# Mutating a minibinder against a HicB family antitoxin

The target was a HicB family antitoxin from a type II toxin-antitoxin system of a Chloroflexota bacterium, possibly a single domain of that protein. The site comprised a strand, nearby loops and a helix with both hydrophobic and acidic side chains. All structures and binding effects were computed rather than measured, and may be mistaken.

Target sequence: MQRYSVLLTSDDGMYMVTVPVLPGITTLGATVEEALANAREAISLHVQCLAEDGEEIPLEDEPPQLVTVTVELPAARTQSA

Starting 65-residue minibinder: PSGFFVLRYDLGGDWFLYFRKTEDGQLTASVFPVETEEETDISVEEGKELLRAFIRRIRRLRAQQ

Backbone model:
């Protein structure tokens, strides 16, 4: 069993999942549970295709970190358009 | 349909590859060419071959940097 971190966002009443270390995967679900189940299946398919090709499978030894940085914004572009 | 599963890949900027799951749990595959916008069903095995080609392309591009 291998762990992969996922990014879950909501989008127009749906949940979307992407996988930072496996670019190209985008899955959807009407619930968080469904979106995560779809992500697990998408990851499995991606990894299986890599294995069948004899390619190195990306592993997540440490989870990606979600961090913030602070920036100063130009005043003119932060106003309501 | 409810509970659909979408795996979207950009196949060189010309195509998207989708995998979907039916309500009875079967996997289907299709391609969506960007220029024609006409989604076409393909076999799951063909979809897997396209996915492998995409992954090899990404790896080649990174190796050329």

Mutations always refer to the binder, and target residues are labelled as such. Each mutant was made from the best design so far and compared with it.

## The N-terminal loop and contacts with the target helix

With G3Q+F4L, the binder was predicted to hold the target about as firmly. Both loop residues had made backbone hydrogen bonds, G3 to target E34 and F4 to target N38, and their replacements only grazed those partners. Binder F54 meanwhile gained contact with target G24. The starting design was retained.

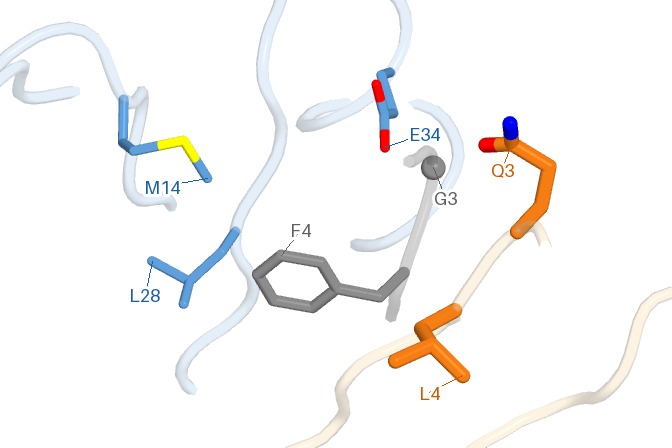
G3Q+F4L near target M14, L28 and E34, with old side chains gray, new ones orange and target residues blue. Dashes in these pictures mark polar contacts in a single prediction; only those that persist from model to model count as bonds in the text.

Y9G+R52N+R56Y gave a predicted loss of affinity, with no reliable bound model. Y9, on the first strand, had rested against target G24, I25 and H46 and hydrogen-bonded to the histidine. R52, on the binder helix, had formed a salt bridge with target E52, while R56 lay loosely by target D53 and E55. Removing an aromatic ring and positive charges facing an acidic surface could each have contributed.

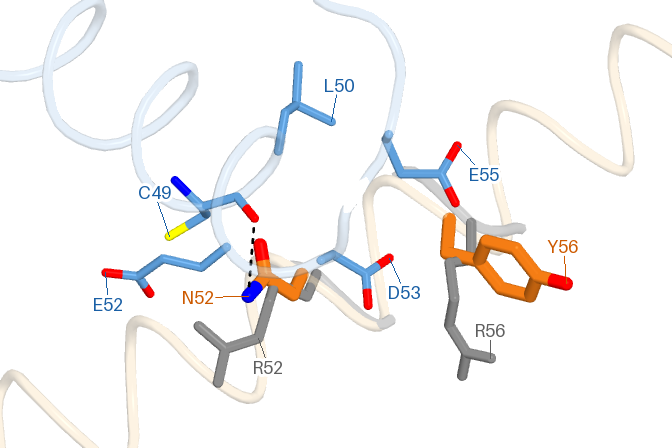
R52N and R56Y near target C49, E52, D53 and E55.

F19K+R52A produced weaker predicted binding, and the complex could not be placed with confidence. F19, on the second strand, had covered target L45, a hydrophobic partner poorly suited to lysine. Alanine could not replace the salt bridge of R52.

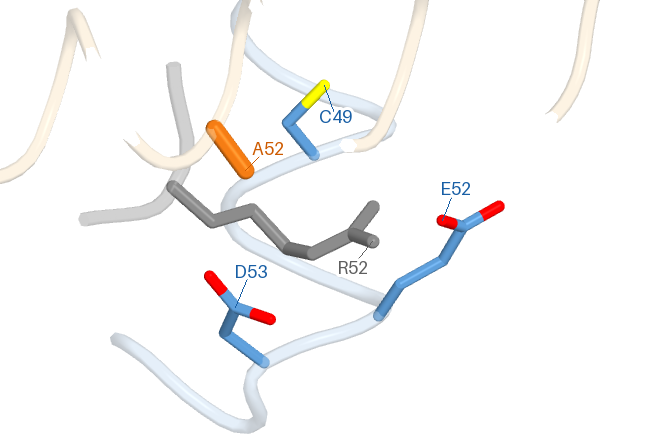
R52A near target C49, E52 and D53.

The Y9D+K48V mutant was predicted to bind less strongly, and its pose was uncertain. Aspartate lacked the ring that had spanned target G24, I25 and H46, and valine shortened a helix side chain that had reached target C49. Both added net negative charge against an acidic site.

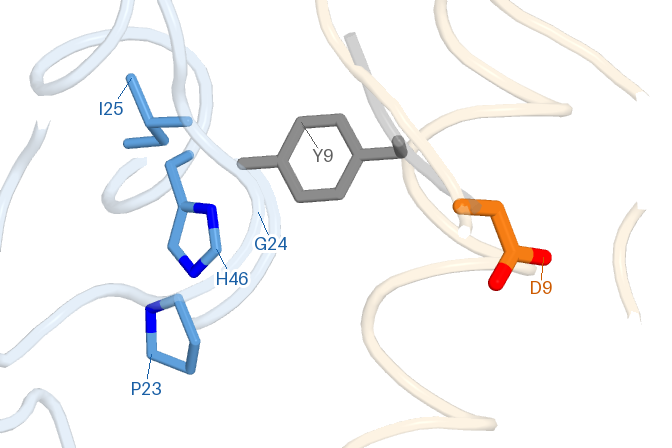
Y9D near target P23, G24, I25 and H46.

## The first strand and the binder helix

Relative to the starting design, L7I+R52K+I58W was predicted to favor complex formation. On the first strand, I7 kept the leucine's contacts with target A42 and L45 but not I25. K52 preserved the salt bridge to target E52. W58 reached target P23, where isoleucine had made no steady contact, and aromatic rings often stack well against proline.

Binder F54 also settled against target P23 and G24, and binder K48 paired with target E52, although Y9, K21 and R59 each lost some packing. No single mutation could be credited, and all three were carried forward in the new best design so far.

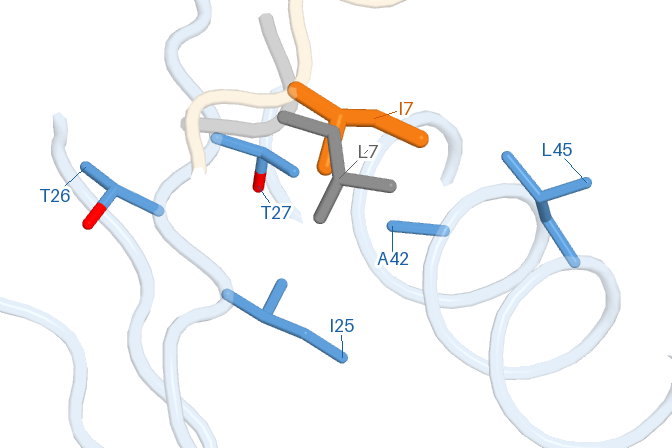
L7I near target I25, T26, T27, A42 and L45.

Swapping in F19I+K52N left a much weaker predicted binder with no dependable pose. Isoleucine was still hydrophobic but may not have reached target L45 as the ring had. Asparagine gave up the charge that paired with target E52.

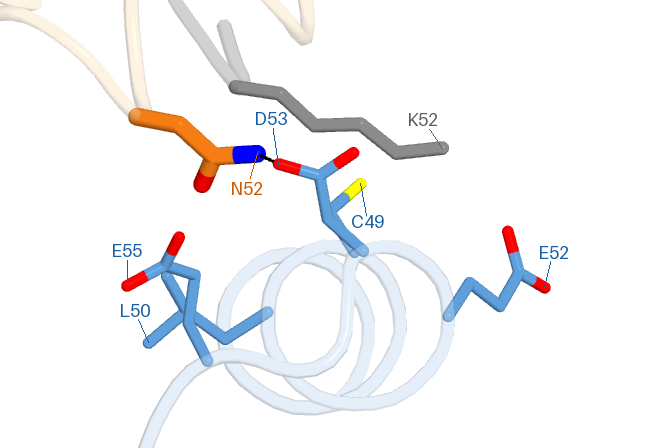
K52N near target C49, L50, E52, D53 and E55.

With F4P+R62E, the modelled hold on the target was about the same. F4 had only brushed target L28, E34 and N38, and P4 merely brushed E34. Helix position 62 made no steady contact with either charge. Binder K48 lost its salt bridge while small packing contacts appeared elsewhere, and neither mutation was kept.

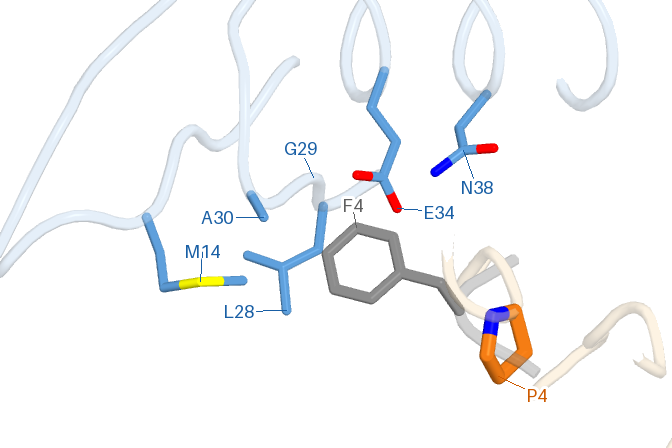
F4P near target M14, L28, G29, E34 and N38.

I7V+K52Q+F54M brought a predicted drop in affinity. The smaller V7 kept target A42 and traded L45 for I25 and T27. Q52 hydrogen-bonded to the backbone of target C49 but could not form a salt bridge, and M54 lost the ring's contacts with target P23 and G24. The lost charge pair was one plausible cause.

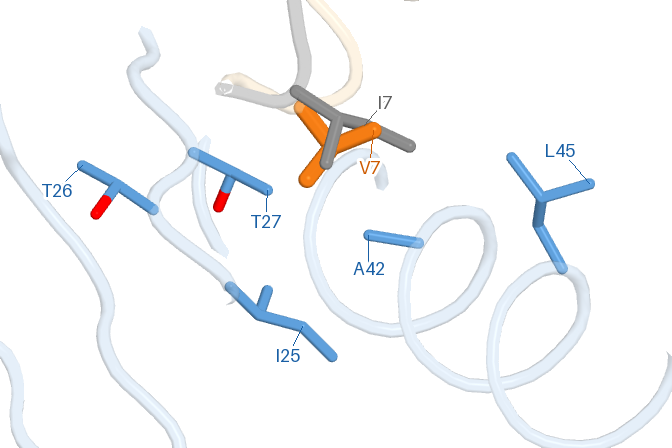
I7V near target I25, T26, T27, A42 and L45.

## Salt bridges and packing around the site

K21Y+L51W+R56Y resulted in far weaker predicted binding and an unresolved pose. The tyrosines removed the salt bridges from K21, on the second strand, to target E41 and from R56 to target D53. Tryptophan may also have been too bulky where L51 had met target C49.

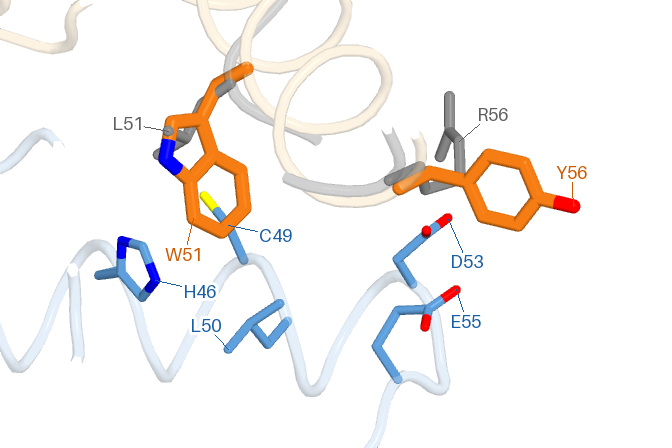
L51W and R56Y near target H46, C49, L50, D53 and E55.

The F4H+R8L+R56F mutant was expected to bind less strongly. H4 was as peripheral as F4, just skimming target L28. The backbone hydrogen bond between strand position 8 and target T26 disappeared, as did the salt bridge from position 56 to target D53. Neither hydrophobic replacement found a steady contact to compensate.

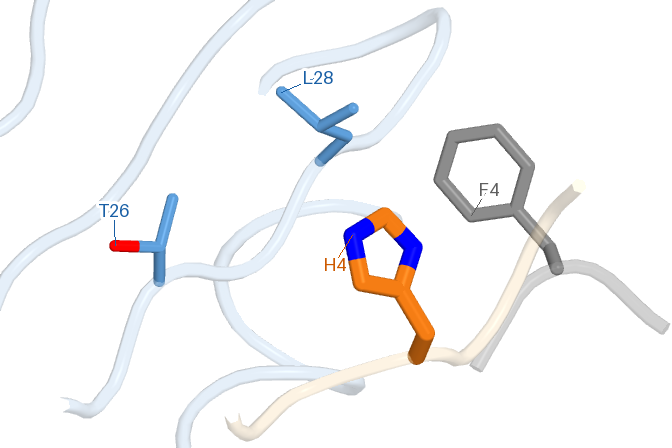
F4H near target T26 and L28, with the old binder laid onto the new pose.

Against the best design so far, Y9K+K52Y strongly disfavored the complex in the prediction, and no trustworthy pose emerged. The mutant still had a lysine and a tyrosine, but in exchanged places. The charge now seemed misplaced beside target G24, I25 and H46, and the ring could not form a salt bridge with target E52.

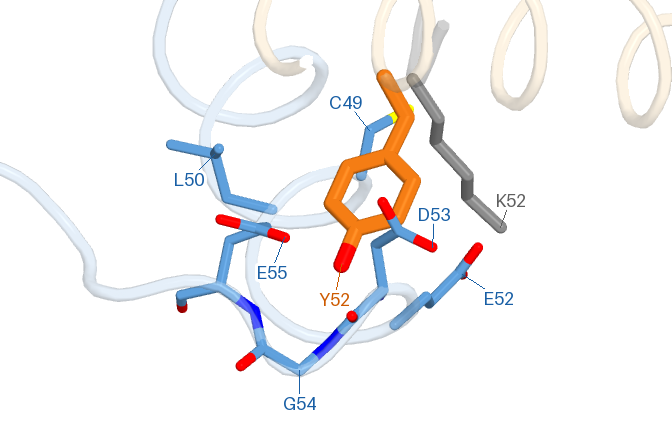
K52Y near target C49, E52, D53 and E55, with the mutant laid onto the earlier design's pose.

Introducing F4L+I7S+K52R gave a weaker predicted binder. R52 reproduced the lysine's contacts, and L4 gave up only marginal ones. S7, however, lost the packing against target A42 and L45 and made only glancing contacts, while binder F5 shifted from the target helix toward target T27 and L28. Serine may have been too small for its position.

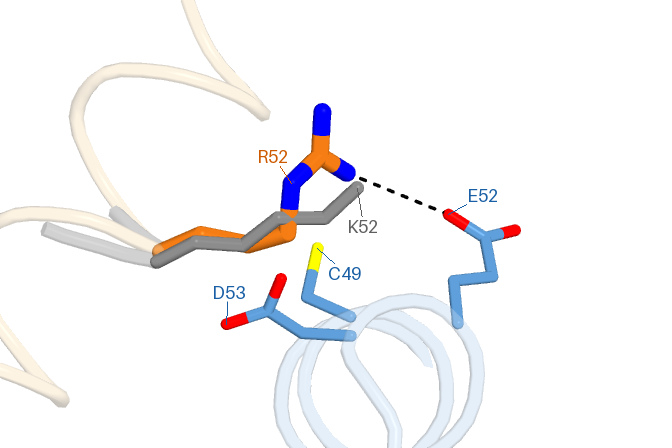
K52R near target C49, E52 and D53.

With L51E+F54M, the binder was computed to hold the target less firmly, in no well-defined orientation. Glutamate put a negative charge where leucine had touched target C49, close to the acidic end of the target helix. Methionine removed the ring lying against target P23 and G24.

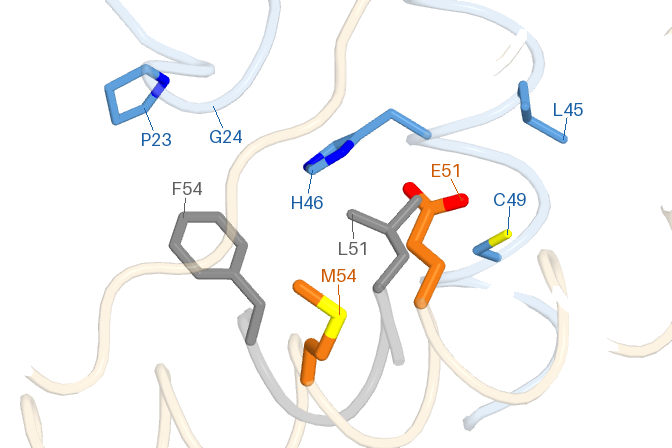
L51E and F54M near target P23, G24, L45, H46 and C49.

## The strand edge and its neighbors

R8Y+F54L left predicted affinity roughly level. Y8 exchanged the backbone bond to target T26 for contact with target G24 and H46, and it hydrogen-bonded to H46 in place of binder Y9. L54 made no steady contact, and binder K48 lost its salt bridge. Gains and losses may have cancelled, and the mutations were not kept.

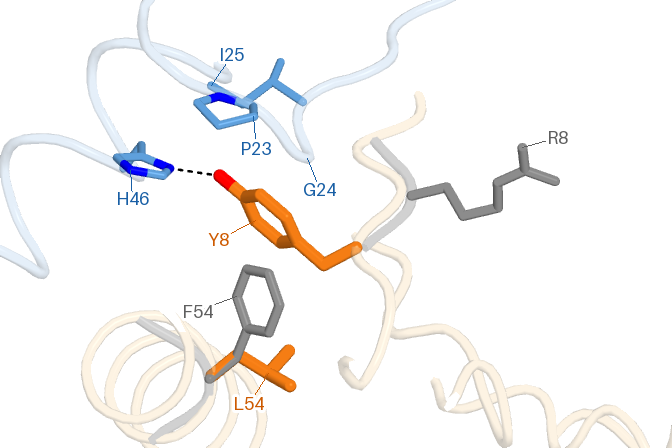
R8Y and F54L near target P23, G24, I25 and H46, with the old binder laid onto the new pose.

F4P+I7T produced much tighter predicted binding. T7 stayed against target A42, gave up target L45 and hydrogen-bonded to the backbone of target T26. P4 now nestled against target M14, G29 and E34. Binder F5 moved from target N38 and E41 to T26 and T27 and made a backbone hydrogen bond with target L28, suggesting closer pairing of the two strands.

Threonine combines a strand-favoring branched shape with a hydroxyl, whereas valine and serine each offer only one of these. F4P had brought no gain alongside R62E, so T7 or the combination probably mattered. Both mutations were carried forward.

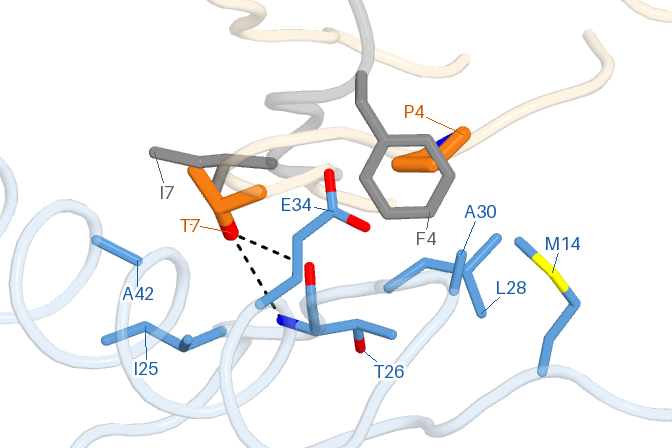
F4P+I7T near target M14, I25, T26, L28, E34 and A42.

The V6I+K52E mutant was predicted to bind far less strongly. On the first strand, I6 kept the valine's contacts with target E41 and A42. The glutamate at binder position 52 replaced a salt bridge with a negative charge close to target E52 and D53, making repulsion the likely cause.

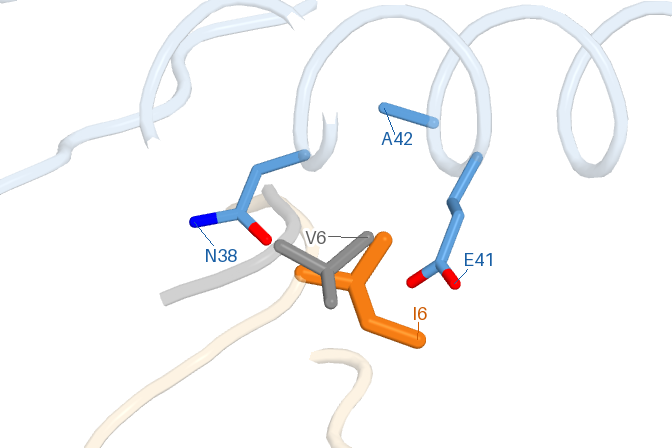
V6I near target N38, E41 and A42.

Compared with the best design so far, F5Y+V6I appeared to favor the modelled complex. Y5 retained the contacts with target T27 and L28, including the backbone bond, but lost those with T26 and N38. The longer I6 extended its packing to target N38 and made a backbone hydrogen bond to target T27. Both mutations were kept. Their shares were unresolved, but the result further implicated K52E in the preceding loss.

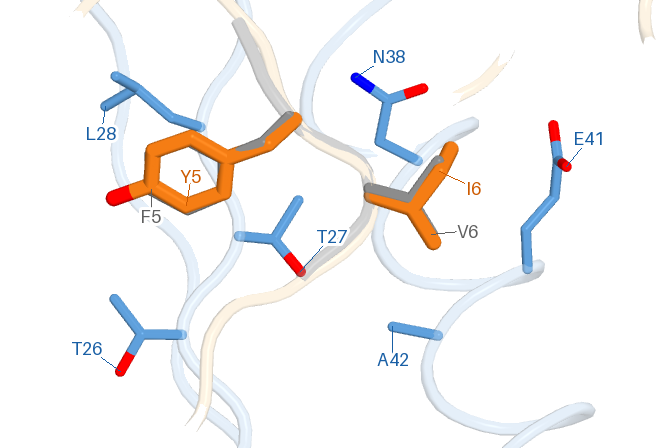
F5Y+V6I near target T26, T27, L28, N38, E41 and A42.

Swapping in S2P+T7I+Y9E left a much weaker predicted binder. Loop position 2 made no steady contact before or after. I7 regained target L45 but lost the hydrogen bond to target T26, and binder I6 lost its bond to target T27. E9 kept only target G24, abandoning I25 and H46. Looser strand pairing and the missing ring probably both contributed.

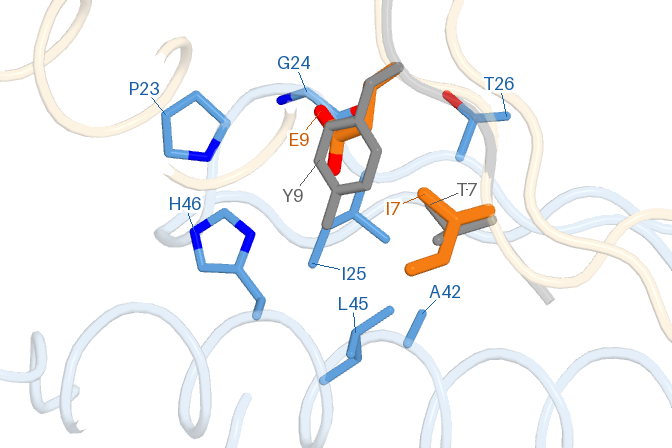
T7I and Y9E near target G24, I25, T26, A42, L45 and H46.

## What the target favored

The best design overall was the F5Y+V6I mutant, which differed from the start by F4P+F5Y+V6I+L7T+R52K+I58W. It had a confidently modelled interface and much stronger predicted binding than the starting design.

Final sequence: PSGPYITRYDLGGDWFLYFRKTEDGQLTASVFPVETEEETDISVEEGKELLKAFIRRWRRLRAQQ

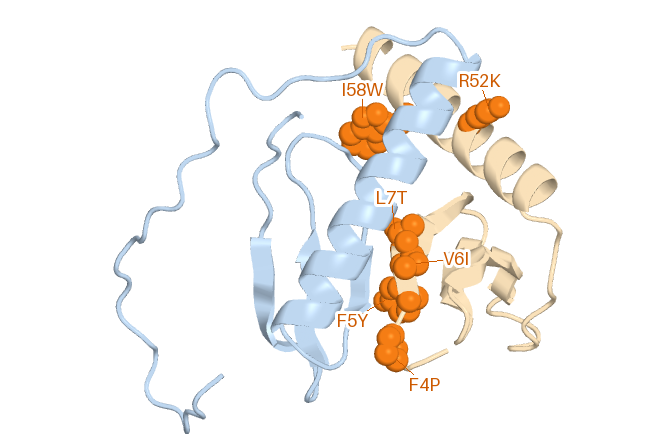
The final complex, with the target pale blue, the binder pale orange and side chains that differ from the start as orange spheres.

Because mutations were always combined, individual preferences remained inferences. The predictions favored a binder strand hydrogen-bonded along target T26 to L28, with an aromatic residue at position 5, isoleucine at 6 and threonine at 7, preceded by proline at 4. Tyrosine at 9 suited the patch formed by target G24, I25 and H46. Hydrophobic F19, L51 and I55 covered the target helix at L45, C49 and L50, while F54 and W58 met target G24 and P23, although F54 was replaceable in one setting.

The predictions also favored positive charge facing the acidic residues: K21 for target E41, K48 and lysine or arginine at 52 for target E52, R56 for target D53, and R59 for target E55. The changes to avoid, each seen only in mutants predicted to bind worse, were replacing Y9 or F19, putting a charged or bulky residue at 51, and removing the positive charge at 21 or 56 or, above all, removing or reversing it at 52.